# Designing a minibinder for the lysine-arginine-ornithine-binding periplasmic protein

Our target is the lysine-arginine-ornithine-binding periplasmic protein.

Target sequence: MNRPLIALTAAAALGLSATAQAGEPLKIGISAEPYPPFTYTSSDGEWTGFEVELGMALCDAISRSCEITPTGWSGIIPSLKAGRIDMIMNSMSITEARQRVIDFSDPYYFSGSAYVAAEDLDLEIPDGLGDYVLGVQAATTQATYARRALRDSVDDIRLYDQAEQVNRDLLSGRLDVILADEIAMVEFLERDAAEGYEVKGIAPRHDAFGDGIGLGLRQGDEALRDELNAAIAEVRENGTCGTLSEKYFGTDICT

Starting binder sequence: SSFKDDEEFLEDFKEIQEEALRIIFKSAYTDDPAYEGLYTKEEAKEIKKIFEDDLESIEQEVKSR

Computed backbone of the complex, before any changes:
Amino acid sequence: MNRPLIALTAAAALGLSATAQAGEPLKIGISAEPYPPFTYTSSDGEWTGFEVELGMALCDAISRSCEITPTGWSGIIPSLKAGRIDMIMNSMSITEARQRVIDFSDPYYFSGSAYVAAEDLDLEIPDGLGDYVLGVQAATTQATYARRALRDSVDDIRLYDQAEQVNRDLLSGRLDVILADEIAMVEFLERDAAEGYEVKGIAPRHDAFGDGIGLGLRQGDEALRDELNAAIAEVRENGTCGTLSEKYFGTDICT
Amino acid sequence: SSFKDDEEFLEDFKEIQEEALRIIFKSAYTDDPAYEGLYTKEEAKEIKKIFEDDLESIEQEVKSR
């Protein structure tokens, strides 16, 4: 009943289309589910974190205005493909499976996967997992790894919709062990509520984990990818990445 | 890169999509506060089509090897 198409065609037909589209902010997709210290909301309700600040620094390096666009983790790749966001900057591992459907920048950091459990849990990785309840977040490389490599080692693998739900159920005792991003677990283990918990081991290299963390991009956006790759190299070389890394992690993950 | 490796890859891809769709449709068709505002019903349907198209493309690629 409404006339929505008229407004779109009128804007496109005014002969300013080339300059208007060049001026539109790039949309940086992040998960709406908190993932500290990478992406989360401050007490003022503003999005912040290592990837928010680094993402804005990358945009500055390519002379583009950008805006943070939260979306659910499970739909973030389709949202990119649909044009609702222009890049994904959300701790997304570069995997063969994902590369079949989207493109990636060069990696901007590398991370492993850590097994985390109570300090007093007697656990041998992975052969000692069979007696325990293991939690992982759905639609992550850790869930894929658990399915492919741990199926014979653990009987009870539980999938969670959000990373913070996995963390909460570990602390409540509903899970015995979690497998999650190594760098994210540094922040988790510094929380008062996580006192008495520790890393039990690092998962070995495996194709499920991919090759570093990159910006997710639509296939065919090669010019944007090339600009972002140059920006990644710039923020690494000029110390911006290292400064932000020290702020959020107390160490440099950019090297 | 055996025939089993291709089948394992396709199985994992399907399972990842199924995990994601369960969450997306839960968000779109329930009033669960944990999922409030993540996806509209229209978004969920569009995402499902994108996943179906991706799966179809990958299935064709695997079959053509």

All the structures and binding effects here are computed predictions, and none has been measured.

1. We begin with the binder swap V62F, which is predicted to improve binding. Val62, in the binder's second helix, has no lasting contact with the target, whereas Phe62 rests against the target's Arg100. The larger ring probably spans a gap that valine cannot, and arginine offers a good surface for an aromatic group. This variant becomes the incumbent, the best design so far, on which we build and against which we compare.

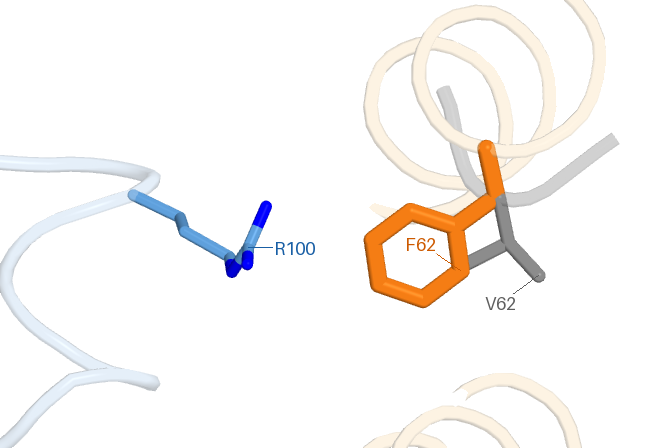
V62F beside the target's Arg100, with the old side chain in gray, the new one in orange and the target in blue. In every panel, a dashed line is a polar contact in that particular model; the discussion ignores those that don't recur across predictions.

2. Next comes I23V, in the first helix, and predicted binding is about the same. Valine is one carbon smaller than isoleucine but still lies against the target's Ser74 and Asp161, so that carbon seems dispensable. Elsewhere, the salt bridge to the target's Arg147 passes from the binder's Glu15 to its Asp12. We keep the incumbent.

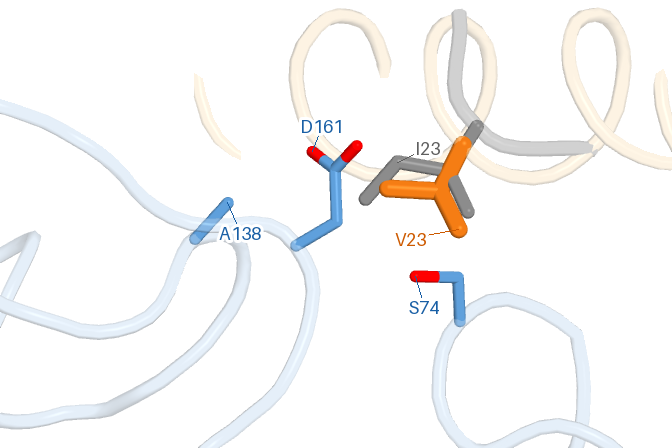
I23V with the target's Ser74, Ala138 and Asp161.

3. Now we pair Y39F, in the loop between the helices, with F62Y. Together they are expected to hurt badly, and neither is kept. Phe39 still touches the target's Gly72 and Gly75 but, lacking a hydroxyl, no longer hydrogen-bonds to their backbone. The binder's Ile24 also loses Gly75. Tyr62 stays on the target's Arg100 and adds a hydrogen bond to it. The lost backbone bonds look the likelier cause, though this variant cannot separate the swaps.

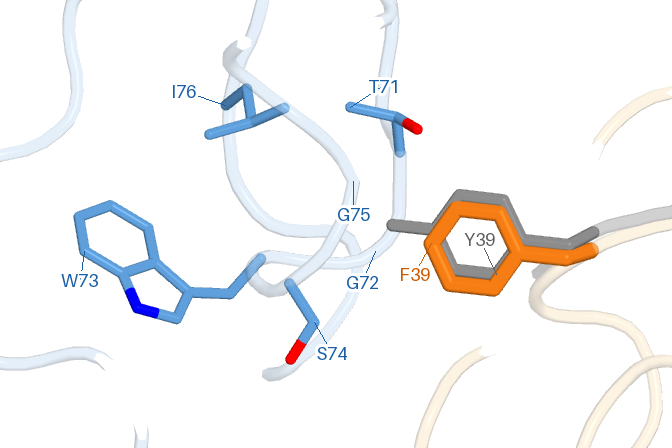
Y39F with the target's stretch from Thr71 to Ile76.

4. I24S, in the first helix, is predicted to impair binding severely. Ile24 covers the target's Ser74 and Gly75, while the small, polar serine finds no stable partner. Glycine leaves the backbone accessible, and a bulky hydrophobic side chain is plausibly what it takes to reach and cover that surface. Other contacts come and go around the interface without making up the loss, so isoleucine stays.

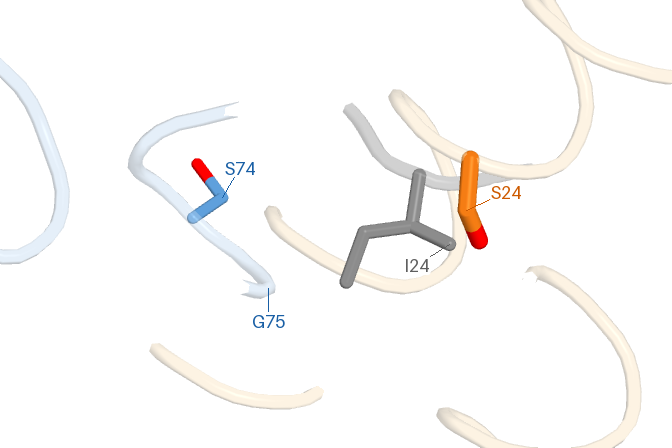
I24S with the target's Ser74 and Gly75.

5. With E8Q, early in the first helix, we expect no real change. In the incumbent, Glu8 only grazes the target's Arg148, and glutamine does likewise. The negative charge apparently contributes little to so marginal a contact. The incumbent stands.

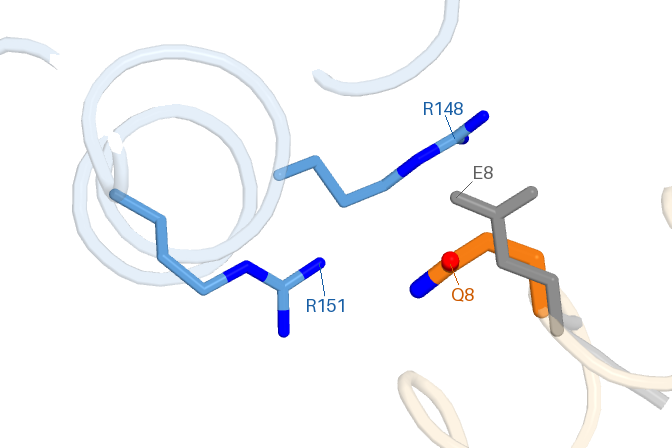
E8Q with the target's Arg148 and Arg151.

6. E43D, in the second helix, leaves predicted binding about where it was. Aspartate is shorter than glutamate, yet it still leans on the target's Arg84 and forms the salt bridge, so either acid seems to serve. The binder's Asp12 loses its salt bridge to the target's Arg148 at no evident cost. We stay with Glu43.

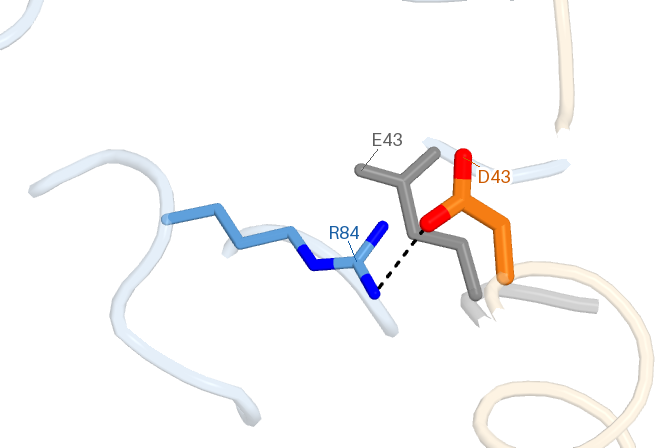
E43D with the target's Arg84.

7. In the connecting loop, A34L is expected neither to help nor to hurt. Ala34 brushes the target's Gln162, and leucine extends that faint contact to Gln165. Extra hydrophobic bulk presumably earns little when it only skims polar side chains and is not buried. The swap is not carried forward.

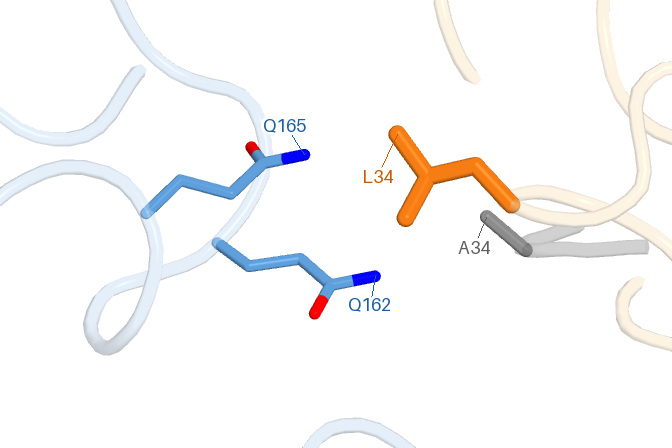
A34L with the target's Gln162 and Gln165.

8. We turn to I47Y, in the second helix, which is expected to help. Ile47 touches only the target's Pro78. Tyrosine keeps that contact, spreads across Gly75, Ser79 and Arg84, and hydrogen-bonds to Arg84. A broad ring with a polar tip seems well matched to a proline surrounded by polar groups. Among other gains, the binder's Tyr39 adds a hydrogen bond to the backbone of the target's Ser74. The incumbent now carries V62F and I47Y.

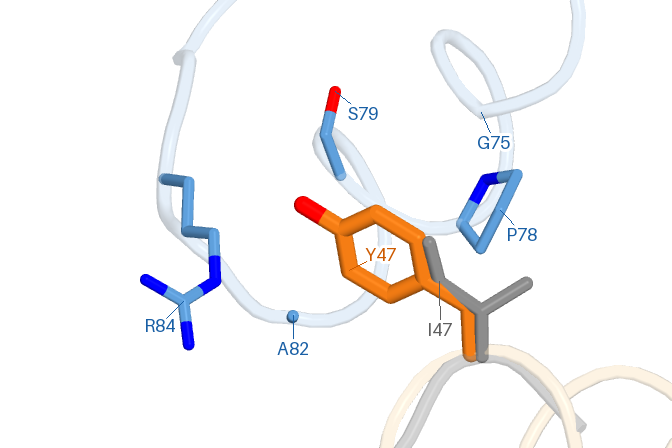
I47Y with the target's Gly75, Pro78, Ser79, Ala82 and Arg84.

9. Combining F9D, in the first helix, with E43D is predicted to impair binding. Phe9 lies against the target's Glu96, Ala97 and Arg100. Aspartate trades that packing for salt bridges to Arg100 and Arg148, and brings its negative charge close to Glu96. Asp43 still pairs with the target's Arg84, although the binder's Tyr47 stops packing there. Since E43D alone was neutral on the previous incumbent, suspicion falls on F9D: the new salt bridges may not repay a lost ring and a charge repulsion. We keep neither swap.

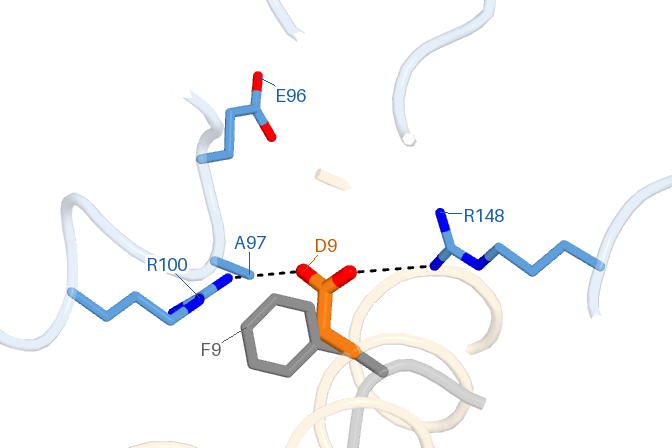
F9D with the target's Glu96, Ala97, Arg100 and Arg148.

10. I24E is expected to hurt a great deal. Glutamate gives up isoleucine's hold on the target's Ser74 and Gly75 and settles on nothing else. The binder's Ala20 loses its packing on Ser74, and its Tyr39 and Glu19 lose hydrogen bonds to the target backbone at Ser74 and Ala139, respectively. Both a short polar residue and a longer charged one have now fared poorly, which suggests that this position needs hydrophobic packing. Ile24 remains.

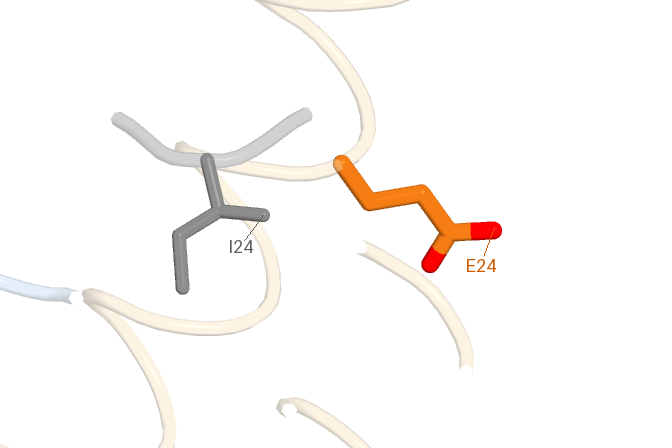
I24E, with the old binder laid onto the new pose and no target residue near enough to draw.

11. For Y47Q, the prediction is a large loss of binding. Glutamine still touches the target's Gly75 and Pro78, and it hydrogen-bonds to Ser79 and the Gly75 backbone. But it gives up tyrosine's packing on Ser79 and all its contact with Arg84. New hydrogen bonds from a flexible side chain seem a poor substitute for the ring's broad, rigid surface. We hold on to Tyr47.

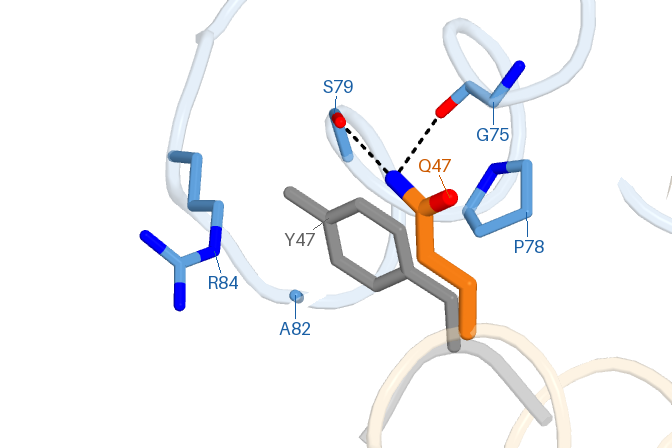
Y47Q with the target's Gly75, Pro78, Ser79, Ala82 and Arg84.

12. Here I23V returns, now alongside Tyr47, and is predicted to make no appreciable difference. Either side chain sits against the target's Ser74 and Asp161, and the other contacts hold. The incumbent is unchanged.

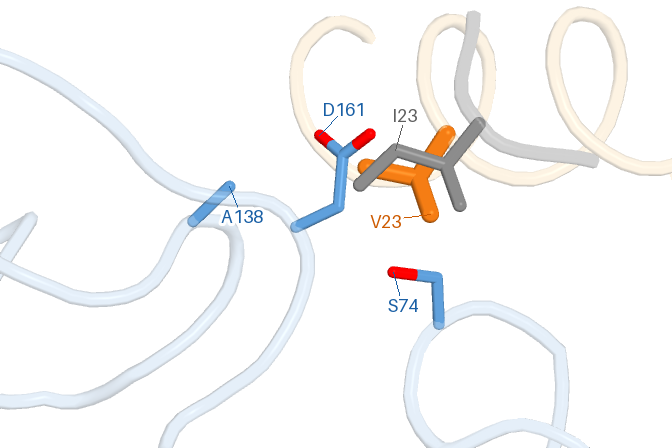
I23V in the Tyr47 background, with the target's Ser74, Ala138 and Asp161.

13. This variant joins K26E in the first helix to I58A in the second, and it is expected to hurt. Lys26 forms a salt bridge with the target's Asp161, so glutamate replaces an attraction with like charges side by side. The binder's Tyr35 also stops packing on Asp161. Meanwhile, alanine falls short of the target's Arg100, which Ile58 touches. Either swap could be responsible, and both are dropped.

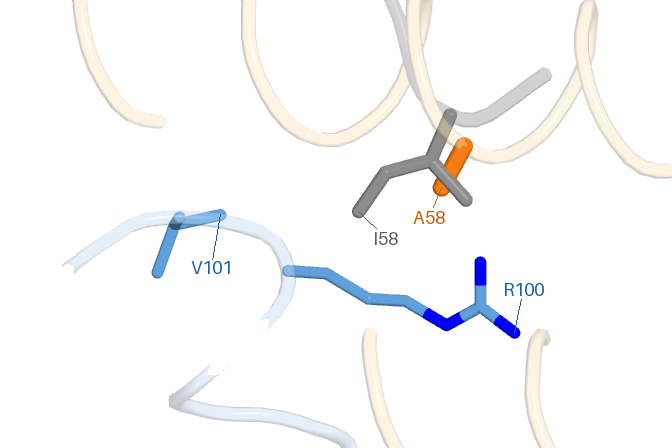
I58A with the target's Arg100 and Val101.

14. A20V in the first helix and D54L in the second are together predicted to impair binding. Val20 meets the target's Ser74, as alanine does. Leu54 packs against the target's Lys81 and Val101 but cannot replace aspartate's salt bridge to Lys81. The binder's Asp12, Phe13 and Glu19 also lose some packing. The cause could be the missing charge pair, valine's bulk nudging the first helix, or both. The incumbent stays.

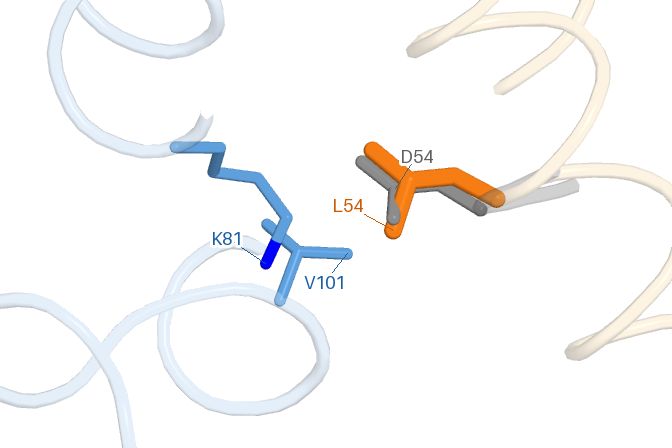
D54L with the target's Lys81 and Val101.

15. Back in the loop, Y39R comes out roughly even in predicted binding. Tyr39 packs against the target's Gly72 and Gly75 and hydrogen-bonds to the backbone there and at Ser74. Arginine loses the packing but still bonds to the Gly72 backbone and to Ser74. Set beside the variant containing Y39F, this suggests that donating hydrogen bonds matters more here than having a ring. Tyrosine is retained.

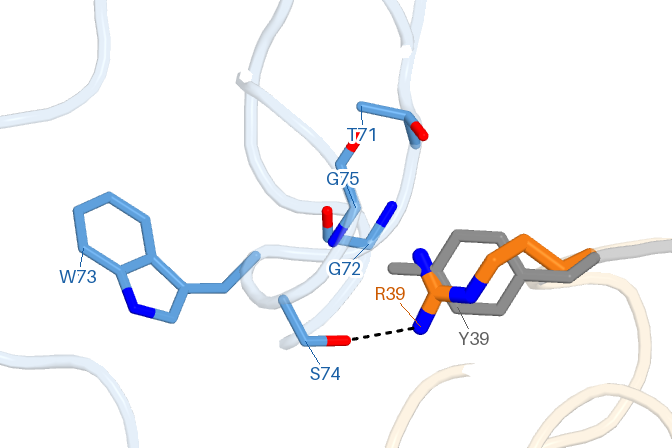
Y39R with the target's stretch from Thr71 to Gly75.

16. A34N is expected to have little effect. Like alanine, asparagine makes only glancing contact with the target's Gln162. With small, hydrophobic and polar residues all faring alike, this loop side chain appears to matter little, and we leave it as alanine.

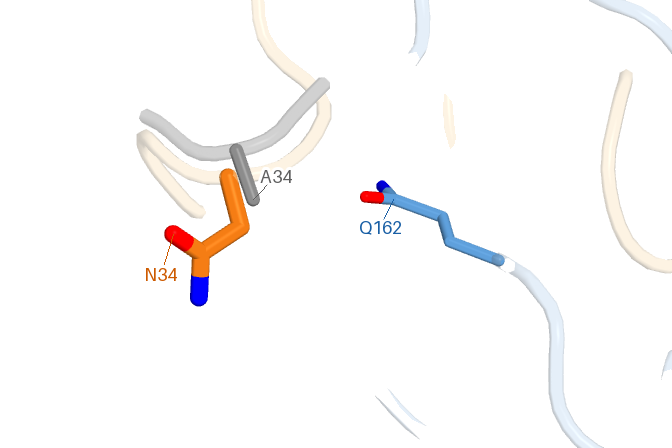
A34N with the target's Gln162.

17. With A20S, predicted binding holds steady. Serine is nearly as small as alanine and sits against the same target residue, Ser74, without adding a hydrogen bond of its own. A new backbone hydrogen bond from the binder's Glu8 to the target's Arg148 brings no clear benefit. The incumbent keeps its place.

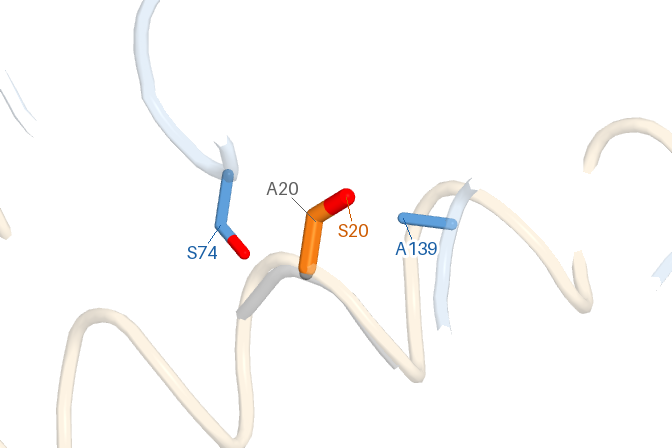
A20S with the target's Ser74 and Ala139.

18. Now take F3Y, in the binder's N-terminal tail, together with I23V. The pair is predicted to improve binding. Phe3 has no settled contact, but Tyr3 lies against the target's Glu96 and Arg148, and the binder's Ser1 and Ser2 gain hydrogen bonds to Glu96. Val23 keeps the contacts with the target's Ser74 and Asp161. Because I23V alone was neutral on this same incumbent, F3Y probably supplies the gain, perhaps because the more polar ring helps seat the tail on a charged surface. Both swaps are kept.

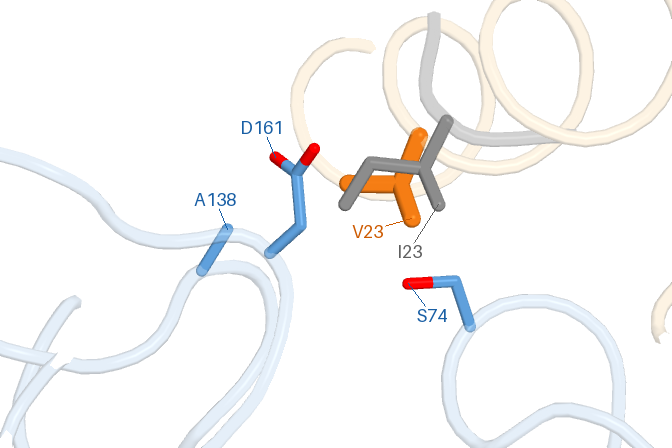
I23V, made together with F3Y, beside the target's Ser74, Ala138 and Asp161.

That variant is the best of the series. It carries F3Y, I23V, I47Y and V62F, its interface is modelled with confidence, and it is predicted to bind far better than the starting design.

Final binder sequence: SSYKDDEEFLEDFKEIQEEALRVIFKSAYTDDPAYEGLYTKEEAKEYKKIFEDDLESIEQEFKSR

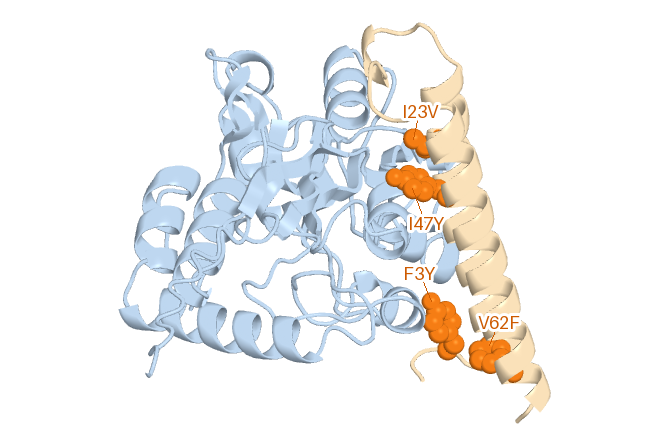
The whole final complex, with the target in pale blue, the binder in pale orange and the side chains changed by F3Y, I23V, I47Y and V62F as orange spheres.

So what does this target want from a binder? The predictions favor aromatic side chains that lie across its proline and its long charged residues. The binder's Tyr47 covers the target's Pro78 and Arg84, Phe62 meets the target's Arg100, and Tyr3 appears to secure the tail at the target's Glu96 and Arg148. Around the target's Gly72, Ser74 and Gly75, they favor hydrophobic isoleucine at binder position 24 and, it seems, a hydrogen-bond donor such as tyrosine or arginine at 39.

On the less certain evidence of paired swaps, they also favor keeping the binder's Phe9 and Ile58, along with the salt bridges from its Lys26 and Asp54 to the target's Asp161 and Lys81. There is more freedom elsewhere in the binder: position 8 accepts glutamate or glutamine, 20 alanine or serine, 23 isoleucine or valine, 43 either acid, and 34 every residue tried.

The clearest things to avoid are a polar residue at binder position 24 and trading the ring at 47 for a flexible polar chain. Placing an acid at 9 or 26, beside the target's Glu96 or Asp161, also looks unfavorable. In these predictions, a new hydrogen bond or salt bridge is no assurance of better binding when it comes at the expense of good packing.